A binder for this MerR family transcriptional regulator from Flavobacteriales faces a strongly acidic surface. Glutamates crowd the helices and loops of the site, with only small hydrophobic patches between them, and each carboxylate that loses water needs a polar partner in return. The structures and binding effects described here may be plausible, but all are computed and none is measured.

Target: MDTQELIIVEVFCETYQIEMTLFQDLEEFGLIETITQNNTKYIYENELSKIQKILRLQSDLNINNEGIEVVLELLNKIDNLHQEVRYLKNRLDLYE

Starting antibody Fv: VH: EVQLQESGPSLVKPSQTLSLTCSVTGDSYFRGIKSWIRKFPGNKLEYMGYIRKGDKTYYHPSLKSRISITRDTSKNQYYLQLNSVTTEDTATYYCASYKKSVWGAGTTVTVSS VL: DIVLTQSPATLSVTPGDSVSLSCRASQSVTSSLHWYQQKSHESPRLLIKYASQLMSGIPSRFSGSGSGTDFTLSINSVETEDFGMYFCQQRWSAPYTFGGGTKLEIK

Modelled complex:
């Protein structure tokens, strides 16, 4: 797995002191995606930043699952707009 | 009050495609996982699969080659397509949403000649 | 696949009795085991999630316990509206599977 390293969910939750049922509720809602191999549940390492953000929104700010989904959608829209601005600035530099 | 309602044909011939629609009423958009489950004669339940944000899907391995789950959030609907049906696909089909107390009433589909 | 074995298949009781329904998993499902009720001509209703968390609107006479492989749904003082089918479901490992059900019927 050169580009898609896996992290054991149980180890992740223990390391970050996250209740397993909290993690499972987020997974059940569809905010977190996991894979299961040999009765062991994993998350992709490249999803770690997103999962940690979700957990902070839930744990630190007490935002419910629906609100977390909206926040993530808005953050993605902001990222897309930033990329568009950067693209447009690069085009303008070609004419200056 | 959120309600789910399945719609589609009650009789499908073998080798045809079964197409069902789940309509969501009574609330704003549902968020979270949208699922299809079926109940065979004899009370056996099978989780068929789900669709979630980003149109990401999960399908039961035994169905993976012939199942498709899609959605249209502007219509507040999701869909089940099951290709190449046989008499073994005769079942009551349910749609269900993230809040697990919200299942549709179910629609019975018979596959026969 | 994780097999869920429910027992007994049928449980005949009189209203007012207290009962326990069993669900045993072929492998550990941690606490990712859920209980549903399905009455005649109705869709299934979730009673308990994650083995022991009672869903909102479900009477307190229902409770769940267990973890790993052995799970119990308990009904304290069965009421006439409780008769029907009860299913367990695991959502720990795909494919997600259901038990064969326990029929709770009037004696």
């Amino acid at each position: 797995m050169d580009t898609q390293e896996l992290i054991i969910v149980e180890v992740f939750c223990e390391t970050y002191q996250i209740e397993m049922t909290l993690f499972q509720d987020l997974e059940e809602f569809g905010l977190i995606e996991t894979i299961t191999q040999n009765n062991t549940k994993y998350i992709y390492e490249n999803e770690l930043s997103k999962i940690q953000k979700i957990l902070r929104l839930q744990s630190d700010l007490n935002i419910n699952n629906e609100g977390i989904e909206v926040v993530l959608e808005l953050l993605n829209k902001i990222d897309n707009l930033h990329q568009e601005v950067r693209y447009l600035k690069n085009r303008l530099d070609l004419y200056e | 009050e959120v309600q789910l309602q399945e719609s589609g044909p009650s009789l499908v011939k073998p080798s045809q495609t079964l197409s069902l629609t789940c309509s969501v009423t009574g609330d704003s958009y549902f968020r979270g996982i949208k699922s299809w489950i079926r109940k065979f004669p004899g009370n056996k339940l099978e989780y068929m699969g789900y669709i979630r944000k980003g149109d990401k899907t999960y399908y039961h391995p035994s169905l993976k080659s012939r199942i498709s789950i899609t959605r249209d959030t502007s219509k507040n609907q999701y869909y089940l397509q099951l290709n190449s049906v046989t008499t073994e696909d005769t079942a009551t089909y349910y749609c269900a949403s993230y809040k697990k107390s919200v299942w549709g009433a179910g629609t019975t589909v018979t596959v026969s000649s | 696949d994780i097999v869920l074995t429910q027992s007994p298949a049928t449980l005949s009781v009189t209203p007012g009795d207290s009962v326990s329904l069993s669900c045993r998993a072929s492998q550990s499902v941690t606490s990712s085991l859920h209980w549903y009720q399905q009455k005649s001509h109705e869709s299934p209703r979730l009673l308990i999630k994650y083995a022991s968390q009672l869903m909102s609107g479900i009477p307190s006479r229902f409770s769940g316990s267990g973890s790993g492989t052995d799970f119990t749904l308990s009904i304290n003082s069965v009421e006439t509206e409780d008769f029907g089918m009860y299913f367990c479901q695991q959502r720990w490992s795909a494919p997600y599977t259901f038990g064969g059900g326990t029929k709770l019927e009037i004696k």

H: and L: mark the heavy and light chains, and unprefixed residues belong to the target. Numbering is sequential along each chain. Each mutant is compared with the reference, the best design so far.

The first mutant carries H:p.Ile33Gln and L:p.Arg91Ser and shows a predicted gain in affinity over the starting design. In CDR-H1, glutamine keeps the contact with Glu28 and the backbone hydrogen bond to Phe29, but gives up packing on Phe29 and Gly30. In CDR-L3, a salt bridge to Glu28 becomes a hydrogen bond. These thinner contacts do not explain the gain. Both edits enter the reference.

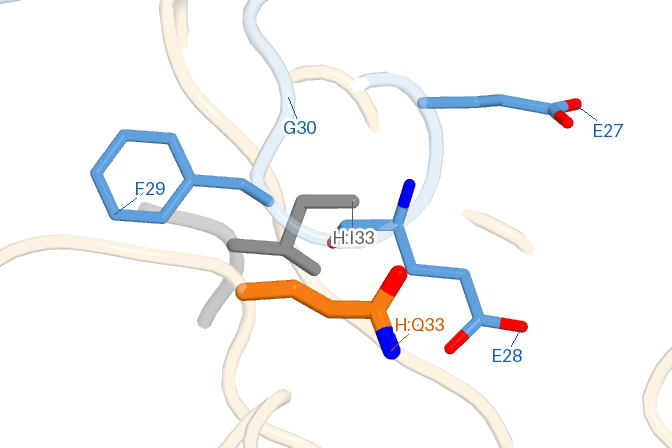
H:p.Ile33Gln near Glu27, Glu28, Phe29 and Gly30, with the old side chain in gray, the new one in orange and the target in blue. In every panel, a dashed line is a polar contact in that particular model; only those that persist from model to model count as bonds in the text.

With H:p.Tyr98Phe and L:p.Thr30Ile, predicted engagement wanes sharply, and the complex cannot be modelled reliably. In the reference, H:Tyr98 of CDR-H3 lies against Glu28, Phe29 and Asn65 and hydrogen-bonds to Asn65, while L:Thr30 of CDR-L1 only grazes Glu10 and Gln24. Each edit removes a hydroxyl from polar surroundings, and either could be responsible. Neither is kept.

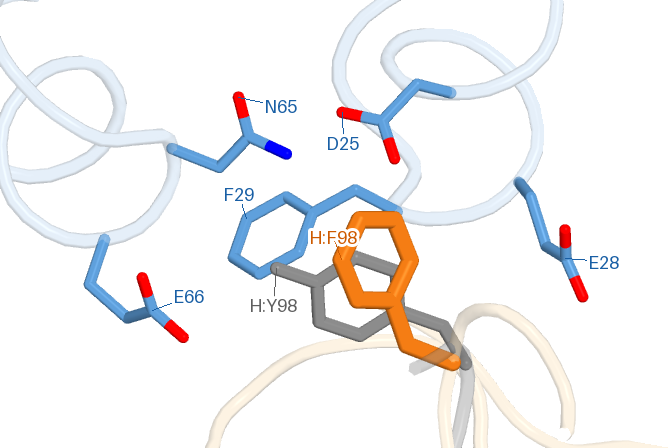
H:p.Tyr98Phe near Glu28, Phe29 and Asn65.

H:p.Tyr98Ile with H:p.Lys100Asn appears highly detrimental to predicted binding, again leaving the pose uncertain. The pair removes both the aromatic ring and the lysine's salt bridge to Glu28, which may leave CDR-H3 with little to hold. The reference stands.

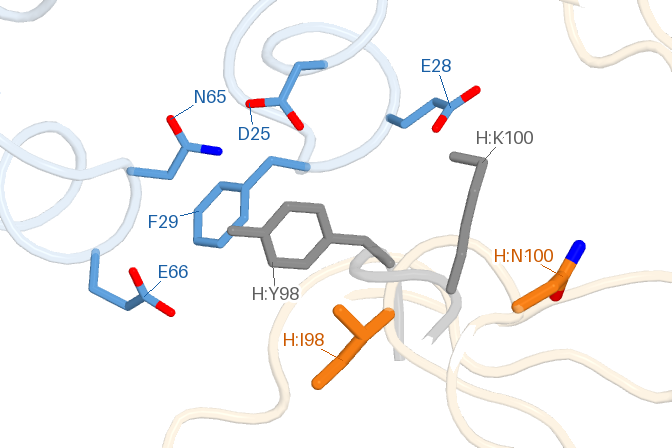
H:p.Tyr98Ile and H:p.Lys100Asn near Glu28, Phe29, Asn65 and Glu66.

The binder carrying H:p.Gly32Leu and H:p.Tyr98Ile shows a large predicted loss of affinity and is dropped. No dependable pose emerges. H:Gly32 sits at the edge of Phe29, where leucine could crowd CDR-H1. Loss of H:Tyr98 is the common thread in these poor results, though it is never tested alone.

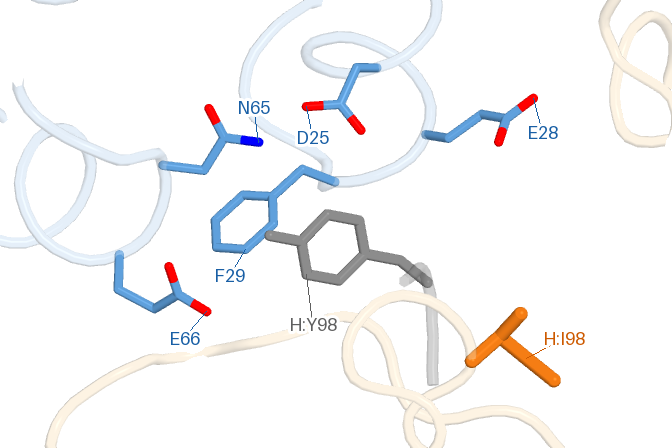
H:p.Tyr98Ile near Asp25, Glu28, Phe29 and Asn65.

With L:p.Gln27Leu and L:p.Ser28Asn, modelled engagement intensifies. Both CDR-L1 positions face the target's Asn39 loop. Leucine trades a hydrogen bond to Asn39 for packing, and position 28 goes from a glancing contact to a backbone hydrogen bond. L:Trp92 also gains hydrogen bonds to Asn39 while leaving Met20, so the loop may simply be better seated. Both edits are carried forward.

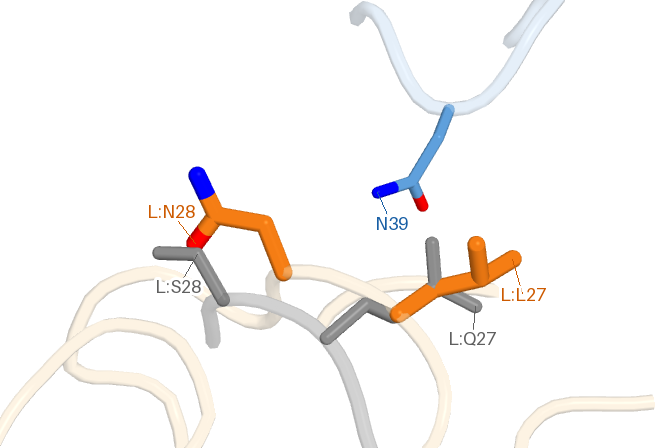
L:p.Gln27Leu and L:p.Ser28Asn beside Asn39.

The pairing of H:p.Arg31Ile and H:p.Arg52Gly appears detrimental to predicted binding. Isoleucine still rests on Phe29, Glu66 and Glu69, but loses Val70 and the salt bridges to Glu69 and Glu73. In CDR-H2, glycine gives up the arginine's hydrogen bond to the Glu27 backbone and its packing on Gly30. Losing both charges without polar replacements is a plausible cost, and the reference is unchanged.

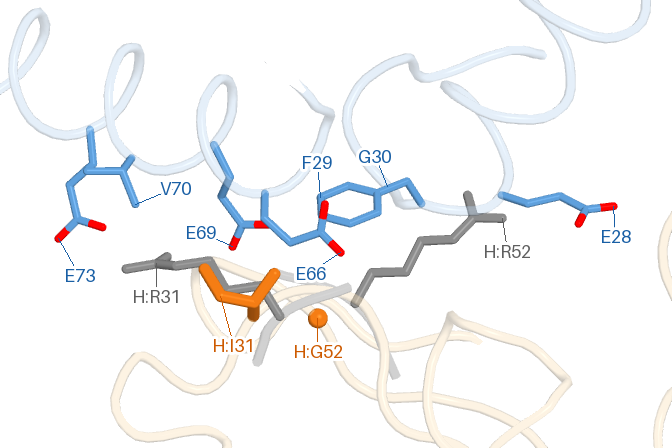
H:p.Arg31Ile and H:p.Arg52Gly near Phe29, Gly30, Glu66, Glu69 and Glu73.

Against the reference, the mutant with H:p.Arg31Ser and H:p.Lys99Ser shows a predicted loss of affinity. H:Ser31 contacts only Glu66, and H:Ser99 in CDR-H3 exchanges a salt bridge to Glu66 for packing on Phe29. The acidic helix thus loses charged partners from both loops, which may account for the result. The pair is set aside.

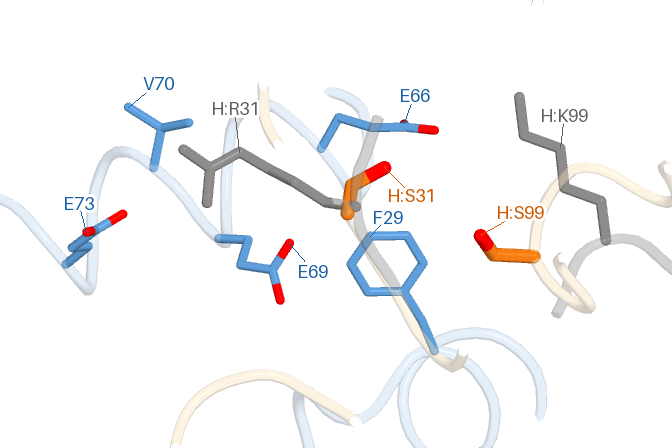
H:p.Arg31Ser and H:p.Lys99Ser near Phe29, Glu66, Glu69 and Glu73.

When H:p.Arg31Ser comes with L:p.Ser91Arg, predicted engagement strengthens. The restored arginine regains its salt bridge to Glu28. H:Ser31 now hydrogen-bonds to Glu66, and nearby H:Tyr29 gains hydrogen bonds to Glu69 and the Glu66 backbone. The smaller side chain may let the tyrosine take over on this helix, but the opposite outcomes with H:Ser31 suggest that its partner edit matters. This mutant becomes the reference.

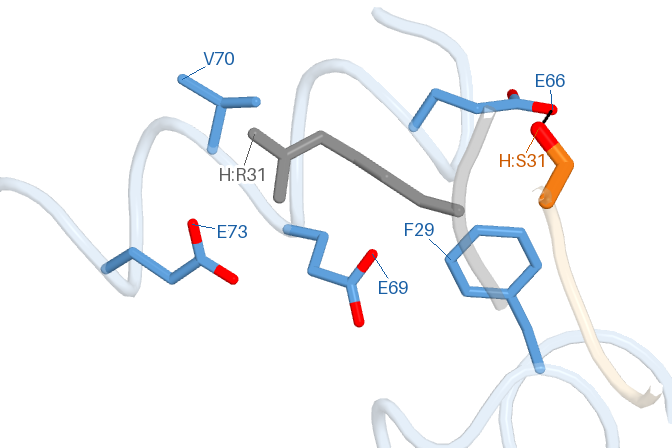
H:p.Arg31Ser near Phe29, Glu66, Glu69 and Glu73.

H:p.Tyr29Arg with L:p.Ser93Gln is predicted to impair binding. Arginine keeps Val70 and forms a salt bridge to Glu73, but loses the tyrosine's hold on Glu66 and Glu69. In CDR-L3, glutamine turns a faint contact into packing on Thr36 and Asn39 and a hydrogen bond to Asn39. The new bonds seem not to repay the lost ones, and neither edit is retained.

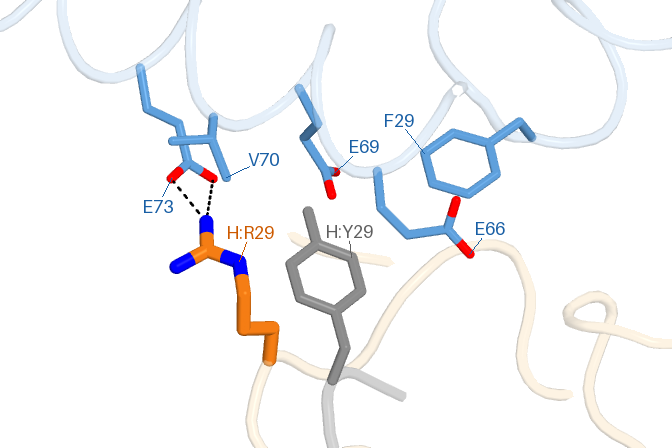
H:p.Tyr29Arg near Glu66, Glu69, Val70 and Glu73.

The binder with H:p.Lys99Asn and L:p.Thr30Arg shows a gain in computed affinity. H:Lys99, by now packed on Phe29 without its salt bridge, gives way to an asparagine that merely brushes Phe29 and Glu66. L:Arg30 replaces a hydrogen bond to Gln24 with a salt bridge to Glu10 and a hydrogen bond to the Asn39 backbone. That longer reach is the likelier source of the gain, although it is not isolated. Both edits join the reference.

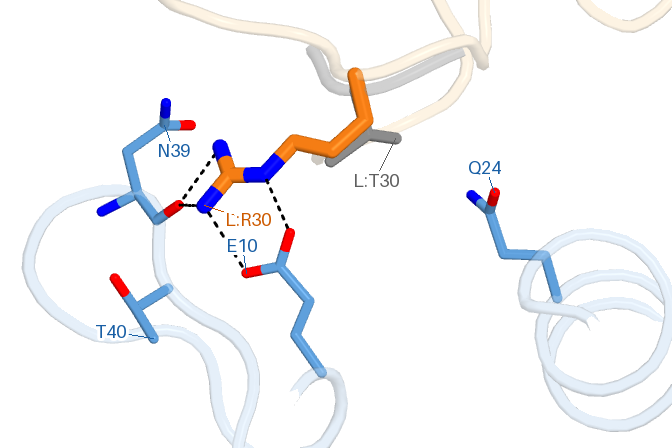
L:p.Thr30Arg near Glu10, Gln24, Asn39 and Thr40.

With H:p.Tyr29Asn and H:p.Ser31Pro, predicted engagement wanes. Asparagine makes no lasting contact where tyrosine spans Glu66, Glu69 and Val70. Proline, which cannot donate a hydrogen bond, loses Glu66 and only skims Phe29. H:Phe30 picks up Glu69 and Val70, apparently without making up the difference. The reference stays.

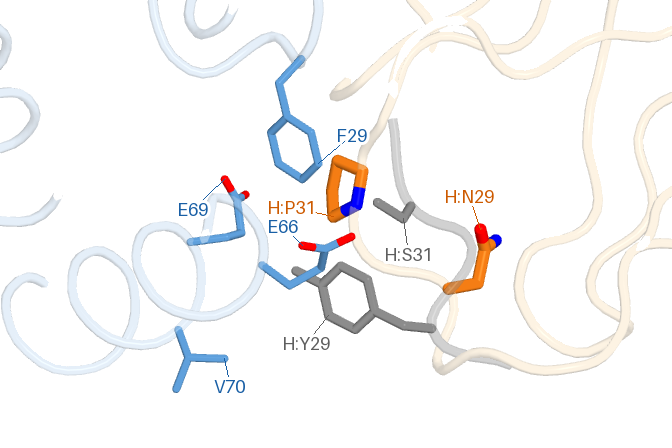
H:p.Tyr29Asn and H:p.Ser31Pro near Phe29, Glu66, Glu69 and Val70.

H:p.Tyr29Phe with L:p.Arg30Ser appears harmful to modelled binding. Phenylalanine retains Val70 but loses Glu66 and Glu69, suggesting that the hydroxyl helps position the ring. Serine loses Glu10 and Asn39 and is left just within reach of Met20. Either loss could explain the outcome, and both edits are discarded.

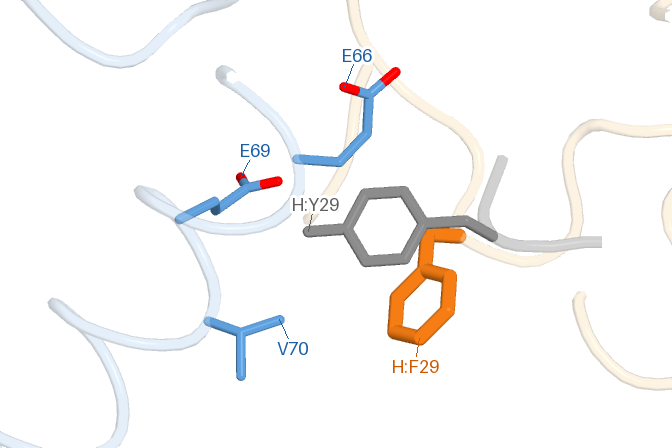
H:p.Tyr29Phe near Glu66, Glu69 and Val70.

The mutant carrying H:p.Arg52Leu and L:p.Tyr50Ser shows essentially no change in predicted affinity. Leucine gives up a salt bridge to Glu33 and packing on Gly30. In CDR-L2, serine loses the tyrosine's packing along Thr21, Gln24 and Asp25, its hydrogen bond to Asp25, and all but a trace of contact. However, H:Lys56 now pairs with Glu33 and L:Lys49 with Asp25, so these lysines may compensate. The reference is retained.

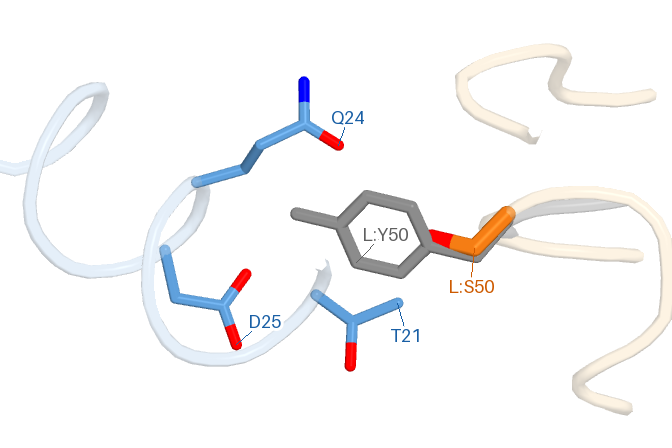
L:p.Tyr50Ser near Thr21, Gln24 and Asp25.

For the H:p.Arg52Ser and H:p.Tyr98Lys mutant, computed engagement weakens. Serine loses Gly30 and Glu33, and lysine, despite its charge, hardly meets Glu28, on which the tyrosine packs. H:Tyr29 also lets go of Glu66 and Glu69. Since leucine at heavy position 52 is tolerated in the preceding mutant, the missing ring is a reasonable suspect. Neither edit is adopted.

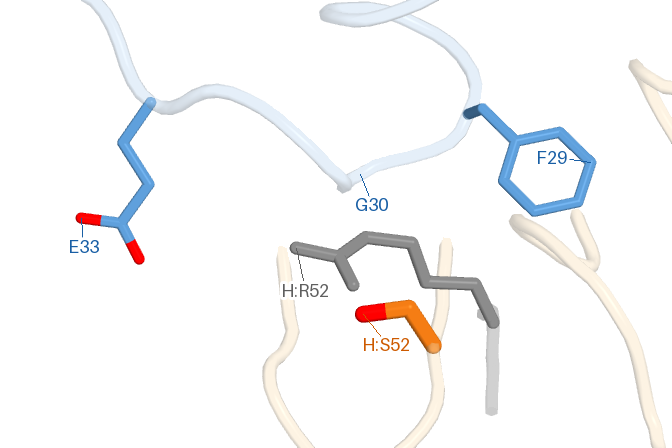
H:p.Arg52Ser near Phe29, Gly30 and Glu33.

L:p.Arg30Lys with L:p.Trp92Asn appears severely detrimental to predicted binding. Lysine preserves the Glu10 salt bridge but not the bond to the Asn39 backbone. In CDR-L3, tryptophan covers Met20, Gln24 and Lys41 and hydrogen-bonds to Asn39 and Lys41, whereas asparagine only grazes Gln24 and Lys41. Losing the broad indole probably accounts for most of the drop, though the edits are not separated. The reference holds.

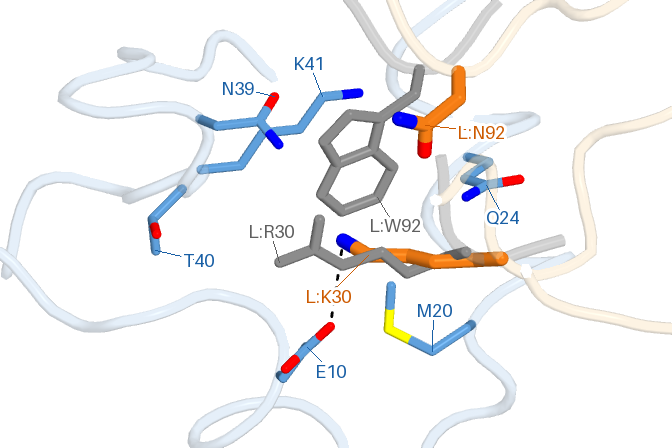
L:p.Trp92Asn and L:p.Arg30Lys near Glu10, Met20, Gln24, Asn39 and Lys41.

The binder carrying H:p.Tyr29Asn and L:p.Ser32His shows a large loss of predicted affinity and is not kept. Asparagine again has no stable contact. In CDR-L1, histidine keeps the serine's hydrogen bond to Gln24 and adds packing on Met20 and Gln24, but L:Trp92 no longer packs on Gln24, nor L:Arg30 on Glu10. The larger side chain may displace its neighbours, compounding the loss of the tyrosine.

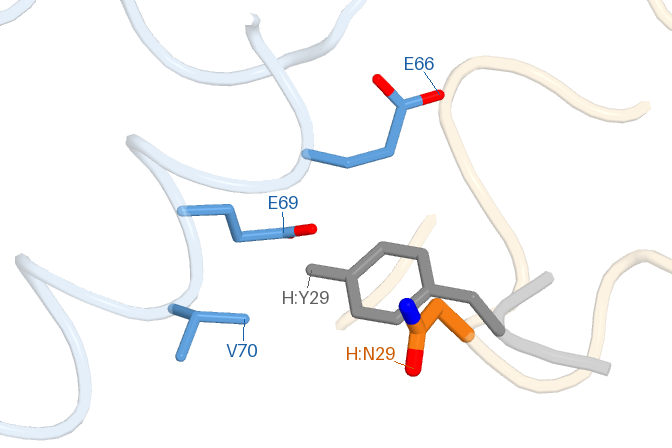
H:p.Tyr29Asn near Glu66, Glu69 and Val70.

The best design overall carries H:p.Arg31Ser, H:p.Ile33Gln, H:p.Lys99Asn, L:p.Gln27Leu, L:p.Ser28Asn and L:p.Thr30Arg, with L:Arg91 restored. It is predicted to bind far better than the starting design, and its interface is modelled with confidence.

Final sequence: VH: EVQLQESGPSLVKPSQTLSLTCSVTGDSYFSGQKSWIRKFPGNKLEYMGYIRKGDKTYYHPSLKSRISITRDTSKNQYYLQLNSVTTEDTATYYCASYNKSVWGAGTTVTVSS VL: DIVLTQSPATLSVTPGDSVSLSCRASLNVRSSLHWYQQKSHESPRLLIKYASQLMSGIPSRFSGSGSGTDFTLSINSVETEDFGMYFCQQRWSAPYTFGGGTKLEIK

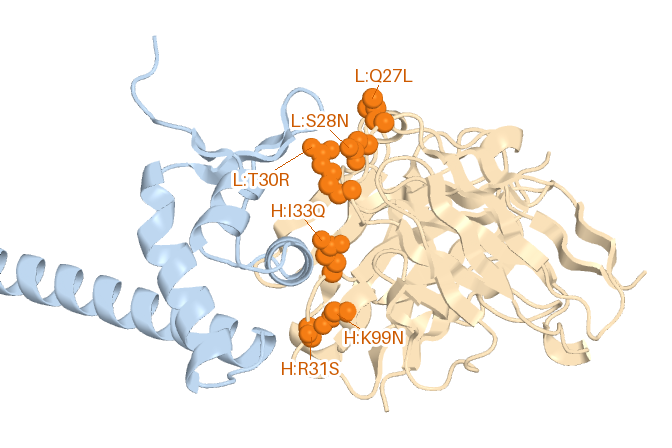
The final complex, with the target in pale blue, the binder in pale orange and side chains that differ from the start as orange spheres.

For this target, the predictions favor aromatic side chains that can also hydrogen-bond: H:Tyr29 across Glu66, Glu69 and Val70, H:Tyr98 against Glu28, and L:Trp92 across Met20, Gln24, Asn39 and Lys41. Every mutant that replaces one of these fares worse, though always alongside a second edit.

Around them, the models favor well-placed positive charges, with L:Arg30 on Glu10, L:Arg91 on Glu28 and H:Lys100 on Glu66. Neutral polar residues suit the spaces between, as H:Ser31 does at Glu66, H:Gln33 at Glu28 and L:Ser32 at Gln24, while L:Leu27 and L:Asn28 hold the Asn39 loop. H:Arg52 and L:Tyr50 look replaceable when nearby lysines take over their acidic partners. The predictions argue against stripping the tyrosine hydroxyls, adding bulk at position 32 of either chain, or trading an aromatic anchor for a charge simply because the surface is acidic.